# Side-chain replacements in an antibody Fv modelled against the ferric uptake regulation protein Fur

Target, Fur from Eubacteriales: MARKNFSEKREAIYSLIRNTKTHPSAEWVYQQLKDKYPNISLGTVYRNMAMFVEQGLIVSIGTVNGRERFDADTSLHAHFICDECEAVIDLDYLPYDRELDDSVALNTGHSVKNHSVFFHGKCRRCVEKSFI

Starting Fv: VH: QVQLVQSGAEVKKPGSSVKVSCKASGGNFSDYDYSWVRQAPGQGLEWMGGIYLDEGLTNYAQKFQGRVTITADESTSTAYMELSSLRSEDTAVYYCARGEYIGIYSQYFDVWGQGTMVTVSS VL: QSVLTQPPSVSGAPGQRVTISCTGGNSNIGAGTLLHWYQQLPGAAPKLLIYGGNKRPSGVPDRFSGSQSGTSASLAITGLQADDEADYYCQSWNYLSLLIFFGGGTQLTVL

Predicted starting complex, target first:
């Protein structure tokens, strides 16, 4: 009985993260699920998200304004972080640049696994609001 | 404000069982997880187990596996710990504590009950 | 044999600074593991003192501070007062096994 309900909530947590393009925090996931699952606890959401990170189903992309943000797209891709509205936006048009890894390895002798790319600035929506 | 109020002191004979209650007030009982921690006279804190309330899961320290049962009643906002096959070394103060989270990797206890003295003597 | 190791006792004079260490073994999981501290006054229940390695809940004076590097944490008490005389416990949680660990406790004596 409890195991059945737990599996349903676990699947809902993962589905929400996978279907949300905003790179949510654990708190946001909790707030969104309270409507459908009024008795869902912070512990349920947090423990399942920790399990998803451990299993490689989601990845931490770092902290924005004190809150850890997560992405169910675990592929190597770039993000844009808006300093004004705190949005985390995929930069899908920007391919992963393996030549950067190769250049670092060649020039330093390090064995490079990968790199992460983050851009900071004012997102398009915030730029547009500035012209009103 | 959140409070955890435990049942009163108990004196028990070896081989019997004890069930201690922990009533939560001032908060949303079902939003949190609860643990039981005991302390023998002059000794440190010893975690016995906990209940992950929403999931309906319990987890027990290996030392108590098979003797401890932790339950909760959401309608009365009360957690329970039952310890069976009591021995003299089970004489201790038993605390309930509410689990809180900081990020997805860490749990701490933000609220503690006042403790329940259980004395096991022949 | 605690997963978390604390000195059994420390002492200091009023006004001085003392530190209490808490060291986790290599069996602790992940860089995200944080250590928490509780104060237990004589005859009282434990009370949250420091959480998340270095954060103070409301009502805890700033002369109590925590720091953490990896699985090792330190509680510092400055301006030591007679009513700081208590037992101090560190605590961790393993998010994979769901087990809670307490250190053995440190008795602070104010001389």

The site centred on the target's helical stretch from Leu42 to Glu54, flanked by Lys9, the Ile40–Ser41 loop and the strand residues Glu68 and Phe70. Target Arg47 formed salt bridges with heavy Asp33 and Glu55 and lay among aromatic residues from both antibody chains. Numbering is sequential along each chain, and binder residues are marked heavy or light.

All structures and binding outcomes were computed, and none was measured. Each variant was made from and compared with the best design so far, called the reference.

## Heavy D31G and light L96V

Predicted affinity rose with heavy D31G and light L96V. Heavy Asp31 in CDR-H1 had formed a salt bridge with target Lys34, whereas glycine only grazed target Ser41 and Leu42. Light Val96 in CDR-L3 kept leucine's contact with target Glu54. The bridge appeared dispensable, but the contacts did not explain the gain. Both replacements were carried forward.

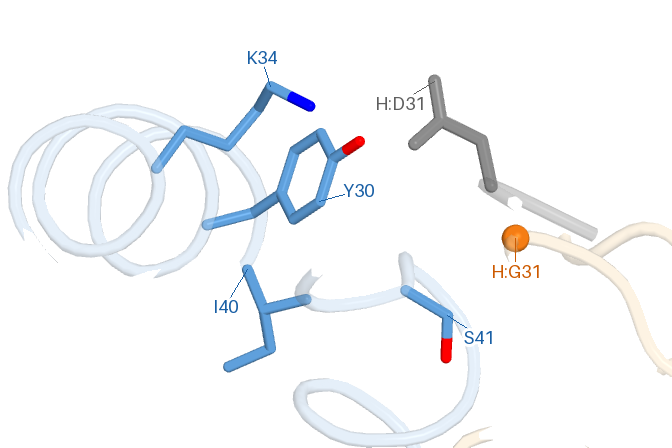
Heavy D31G near target Lys34 and Ser41, with the old side chain gray, the new residue orange and target residues blue. These views use one predicted model apiece and draw its polar contacts as dashes; the description keeps to bonds found in a majority of the models.

## Light W93Y

Light W93Y increased predicted affinity and entered the reference. Tryptophan in CDR-L3 had rested against target Arg47. Tyrosine made only marginal contact, while light Leu98 now met the arginine. The bulky indole may have fitted this crowded region less well than a smaller side chain.

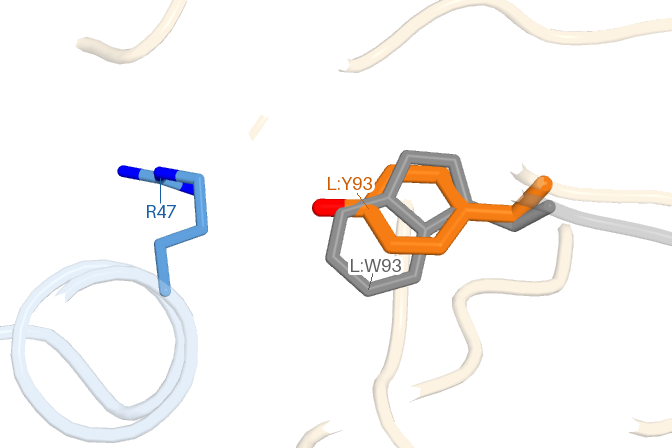
Light W93Y beside target Arg47.

## Heavy I104V, heavy Y105F and light T33S

Combining heavy I104V and Y105F with light T33S lowered predicted affinity sharply. In CDR-H3, heavy Val104 still reached target Tyr46 and Phe70 but lost Met49 and Ala50. Heavy Phe105 touched target Ala50 and Glu68 but lacked the hydroxyl that had hydrogen-bonded to Glu68. Either loss could have mattered, whereas light position 33 had no steady contact before or after.

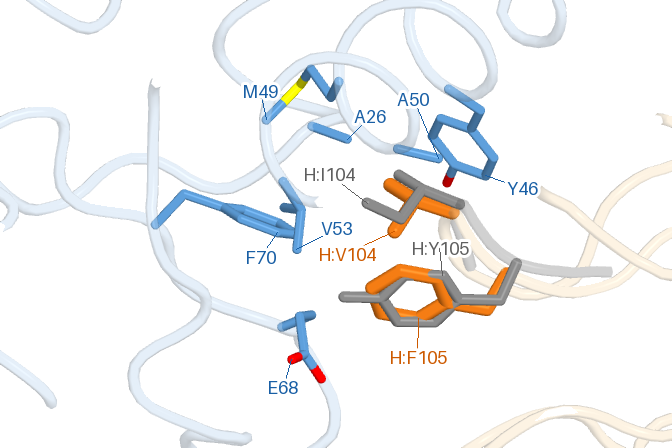
Heavy I104V and Y105F among target Tyr46, Met49, Ala50, Glu68 and Phe70.

## Heavy Y52F and D54L

Heavy Y52F and D54L, both in CDR-H2, were predicted to destabilize the complex greatly, and the variant could not be placed reliably. In the reference, heavy Tyr52 lay against target Arg47. Heavy Asp54 paired with target Lys9 and hydrogen-bonded to Thr44 and the Ser41 backbone. Leucine can make none of these polar interactions, a plausible cause, although the lost tyrosine hydroxyl may have contributed.

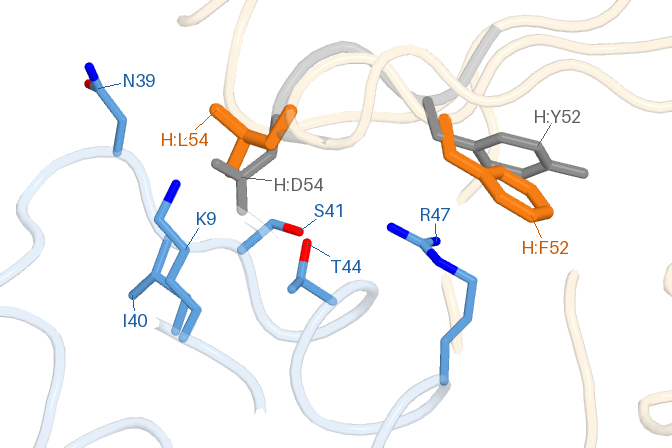
Heavy Y52F and D54L with target Lys9, Ser41, Thr44 and Arg47.

## Heavy D54P and light L98K

With heavy D54P and light L98K, predicted affinity fell steeply and no dependable binding mode emerged. Proline removed the carboxylate facing target Lys9 and may have constrained the loop. Lysine introduced positive charge where light Leu98 had touched target Arg47, possibly repelling it. The two effects could not be separated.

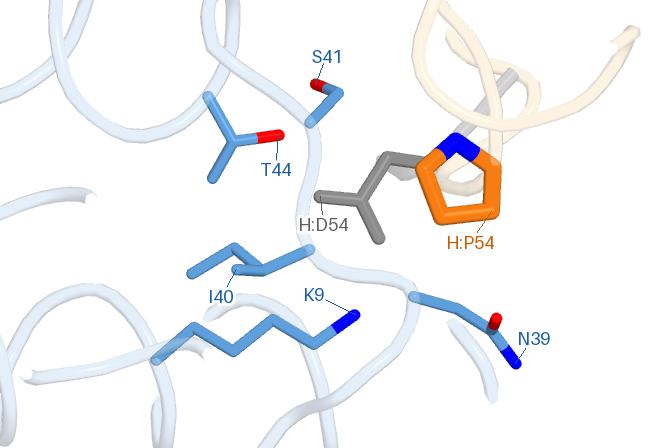
Heavy D54P laid onto the reference pose, near target Lys9, Ser41 and Thr44.

## Heavy E55D, heavy Y101T and light V96H

Heavy E55D and Y101T with light V96H were expected to hurt binding severely, and the variant's orientation was uncertain. Heavy Glu55 had bridged to target Arg47 while touching Phe6 and Thr44, a span that aspartate may be too short to cover. Threonine removed the heavy Tyr101 ring from target Gly43, Tyr46 and Arg47, and histidine altered the group facing target Glu54. No single cause was isolated.

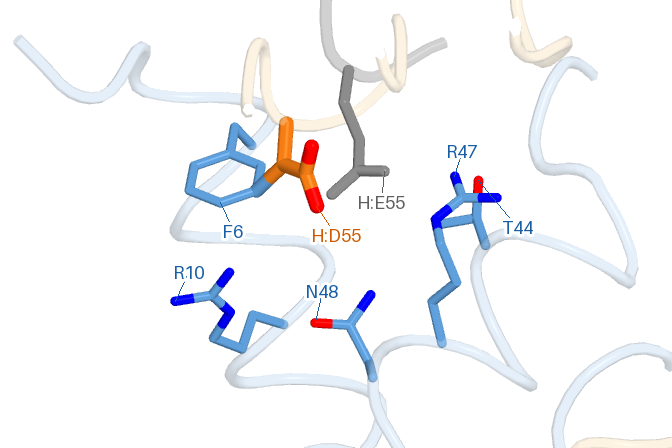
Heavy E55D with target Phe6, Thr44 and Arg47.

## Heavy L57A, heavy I104V and light L98E

A large decrease in predicted affinity followed heavy L57A and I104V with light L98E. Heavy positions 57 and 55 both lost target Phe6, heavy Val104 fell short of target Met49, and heavy Asp54 sat less closely against target Ser41. Light Glu98 exchanged contact with target Arg47 for a salt bridge to Arg3. That new charge pair apparently could not offset the diminished packing.

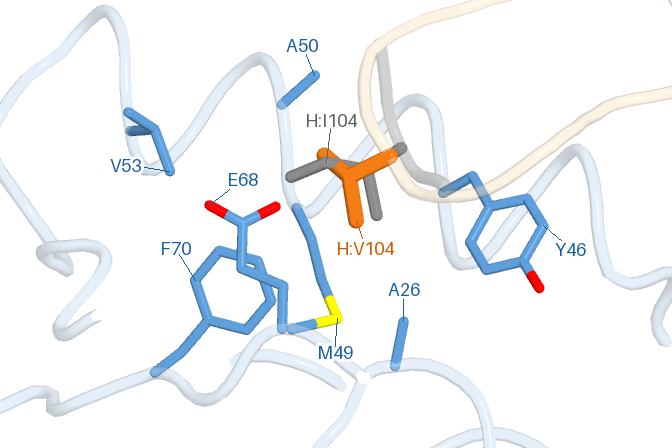
Heavy I104V facing target Tyr46, Met49, Ala50 and Phe70.

## Heavy G103I and Y105L

Heavy G103I and Y105L reduced predicted affinity greatly, leaving no trustworthy model of the complex. Heavy Gly103 had only brushed target Tyr46, and a branched side chain there might crowd the surface or restrict CDR-H3. Leucine at heavy position 105 also could not supply the hydrogen bond to target Glu68.

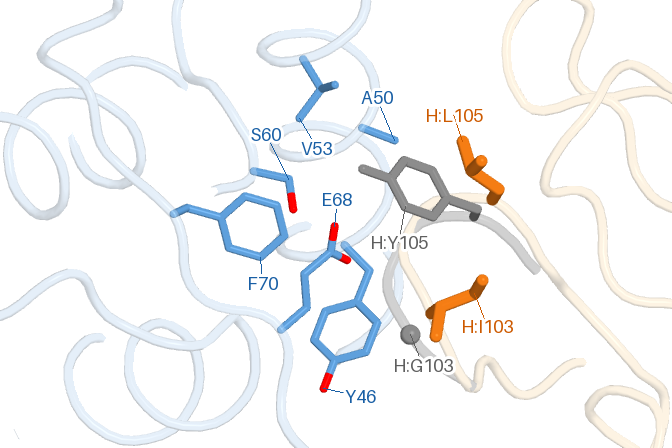
Heavy G103I and Y105L laid onto the reference pose, near target Tyr46 and Glu68.

## Heavy Y32G, heavy Y101R and light Y95F

The variant bearing heavy Y32G, heavy Y101R and light Y95F was predicted to form a far less stable complex. Its contacts could not be assigned. Arginine placed positive charge where heavy Tyr101 had hydrogen-bonded to target Arg47, suggesting repulsion. However, heavy Tyr32, despite lacking steady target contact, may have supported the loops, and light Tyr95 had touched target Ala50.

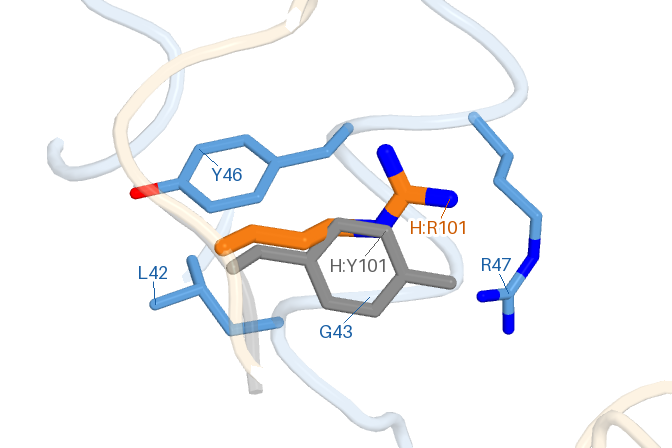
Heavy Y101R with target Leu42, Gly43, Tyr46 and Arg47.

## Heavy I104H

Heavy I104H alone caused a large fall in predicted affinity, and the Fv no longer settled convincingly on Fur. Isoleucine had occupied the hydrophobic patch formed by target Tyr46, Met49, Ala50 and Phe70. A flat, polar imidazole probably suited this patch poorly. The earlier valine variants, though not isolating that replacement, also fitted a need for sufficient nonpolar bulk.

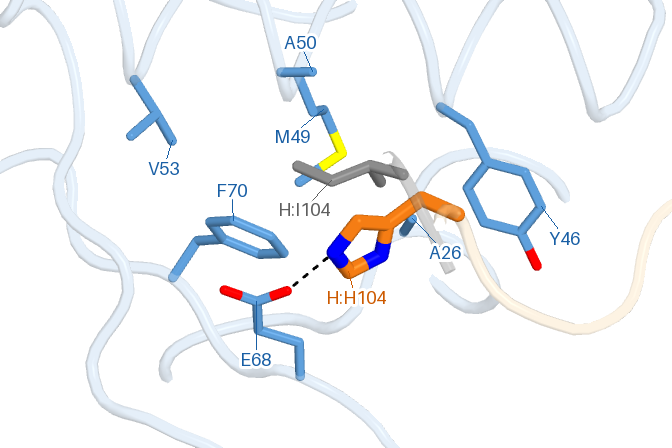
Heavy I104H among target Tyr46, Met49, Ala50 and Phe70.

## Heavy Y105S

Predicted affinity decreased sharply with heavy Y105S. Tyrosine had both leaned on and hydrogen-bonded to target Glu68, while serine made no lasting contact. Elsewhere, heavy Asp54 shifted its packing from target Ser41 to Thr44, heavy Glu55 left target Phe6, and heavy Tyr101 no longer lay against target Arg47. Heavy Tyr105 therefore seemed to help position the wider interface.

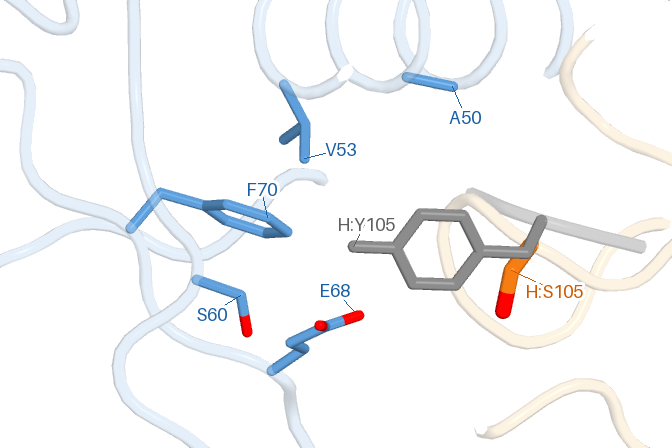
Heavy Y105S near target Ala50, Glu68 and Phe70.

## Heavy Y52I

The single replacement heavy Y52I was expected to hurt binding greatly. Isoleucine still touched target Arg47, but that arginine lost its salt bridge with heavy Glu55 and its packing with heavy Tyr101. Aromatic rings interact favorably with guanidinium groups, so the tyrosine may have held the arginine in place for its other partners.

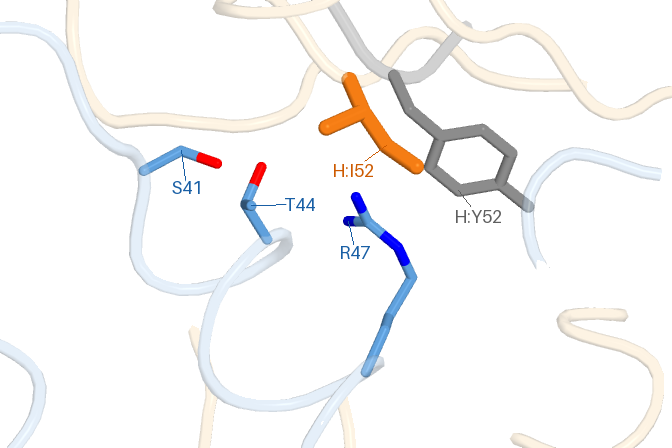
Heavy Y52I beside target Ser41, Thr44 and Arg47.

## Heavy L57R, heavy Y105I and light Y95W

Together, heavy L57R, heavy Y105I and light Y95W were predicted to destabilize the complex strongly, and its geometry was unresolved. Arginine replaced a nonpolar neighbour of target Phe6, isoleucine removed the hydroxyl directed at target Glu68, and tryptophan added bulk near target Ala50. The result agreed with that of heavy Y105S, but any of these replacements could have contributed.

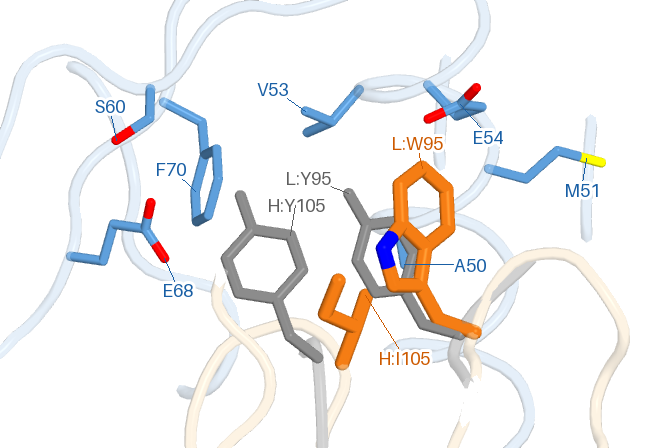
Heavy Y105I and light Y95W laid onto the reference pose, near target Ala50, Glu54 and Glu68.

## Heavy Y101F, heavy G103D and light G32N

Predicted affinity rose with heavy Y101F, heavy G103D and light G32N, and this variant became the reference. Heavy Phe101 gave up target Arg47, including the hydrogen bond, but kept Gly43 and Tyr46 and gained Leu42. Heavy Asp103, like glycine, only skimmed target Tyr46, and light position 32 still lacked steady contact. A better nonpolar fit of the ring was plausible, although no variant isolated it.

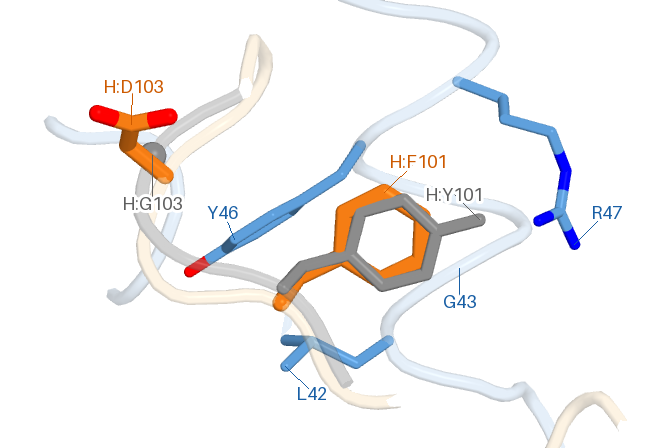
Heavy Y101F and G103D with target Leu42, Gly43, Tyr46 and Arg47.

## Light Y93L

Light Y93L left predicted affinity essentially unchanged and was not retained. The glancing contact with target Arg47 disappeared, as did the contact between light Tyr95 and target Ala50. Neither seemed to contribute much, and light position 93 apparently did not need a ring.

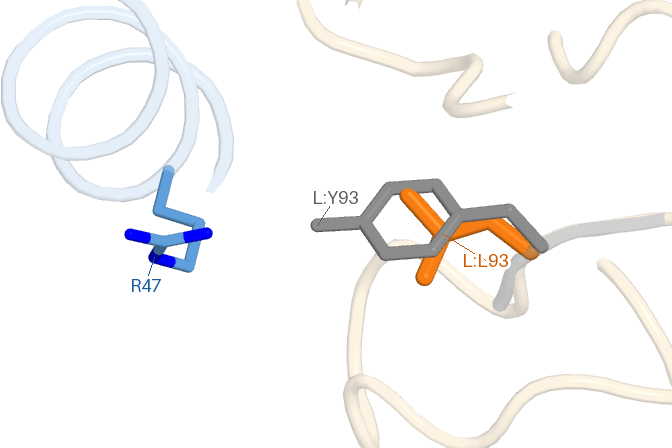
Light Y93L beside target Arg47.

## Heavy D54M, F101L and Y105T

Heavy D54M, F101L and Y105T lowered predicted affinity steeply and yielded no credible bound arrangement. Methionine removed the charge paired with target Lys9, leucine replaced the ring against target Tyr46, and threonine was probably too short to reach target Glu68. Their individual costs remained unknown.

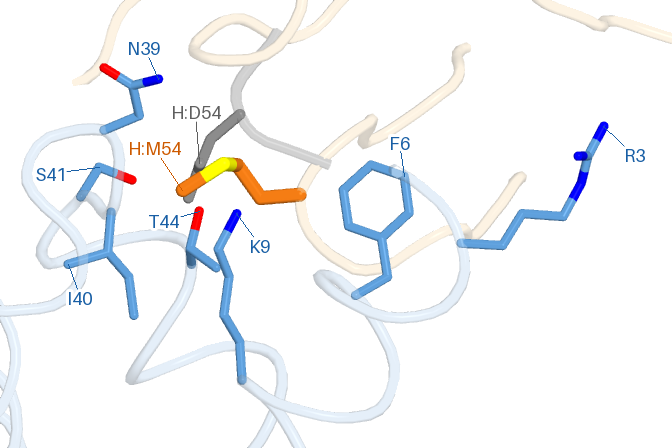
Heavy D54M near target Lys9, Ile40, Ser41 and Thr44.

## Heavy L53P, light V96I and light L98G

Heavy L53P with light V96I and L98G was expected neither to help nor to hurt appreciably, so the reference was kept. Heavy position 53 had no steady contact in either form, and light Ile96 preserved the contact with target Glu54. Light Gly98 lost target Arg47, suggesting that this contact was minor unless the other replacements compensated.

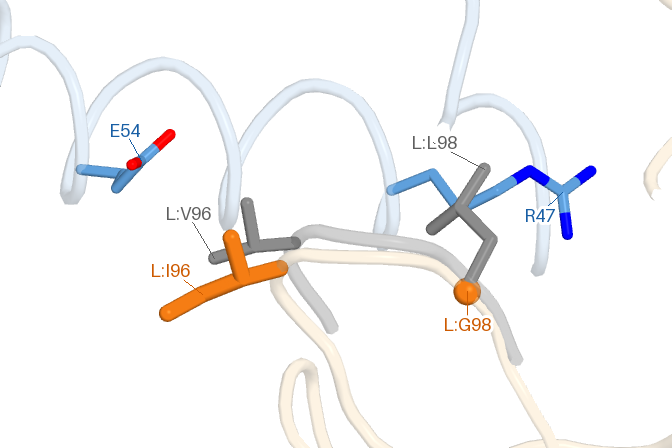
Light V96I and L98G with target Arg47 and Glu54.

## The resulting design and the preferences of the site

The best design carried heavy D31G, Y101F and G103D with light G32N, W93Y and L96V. Its predicted affinity was far above that of the starting Fv, and its interface was modelled with confidence.

Final Fv: VH: QVQLVQSGAEVKKPGSSVKVSCKASGGNFSGYDYSWVRQAPGQGLEWMGGIYLDEGLTNYAQKFQGRVTITADESTSTAYMELSSLRSEDTAVYYCARGEFIDIYSQYFDVWGQGTMVTVSS VL: QSVLTQPPSVSGAPGQRVTISCTGGNSNIGANTLLHWYQQLPGAAPKLLIYGGNKRPSGVPDRFSGSQSGTSASLAITGLQADDEADYYCQSYNYVSLLIFFGGGTQLTVL

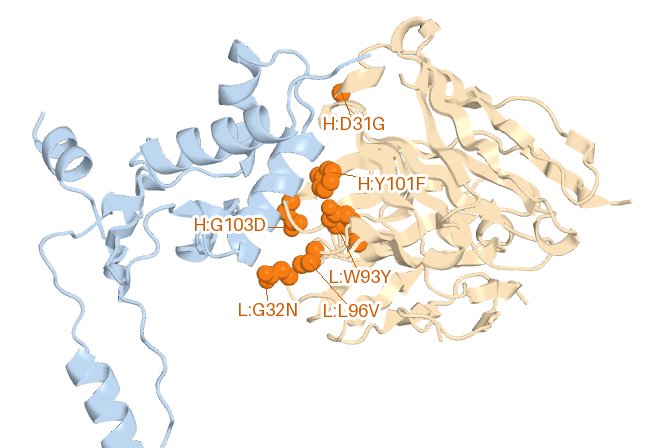
The final complex, with Fur pale blue, the Fv pale orange and side chains that differ from the start as orange spheres.

The predictions favored an interface carried by the heavy chain. Single replacements gave the clearest support for an aromatic residue at heavy 52 against target Arg47, isoleucine at heavy 104 in the patch around target Met49 and Phe70, and tyrosine at heavy 105 reaching target Glu68. Combined replacements suggested keeping heavy Asp54 for target Lys9, Ser41 and Thr44, heavy Leu57 for target Phe6, and a ring at heavy 101 along target Gly43 and Tyr46. Heavy Glu55 and Asp33 supplied negative charge around target Arg47, although the former was never changed alone and the latter never changed.

Light CDR-L3 appeared more permissive, accepting tyrosine or leucine at 93 and valine or isoleucine at 96. The predictions argued against shortening the contacting heavy side chains, placing a polar group in the hydrophobic patch and, more tentatively, removing the CDR-H2 carboxylates or adding positive charge beside target Arg47.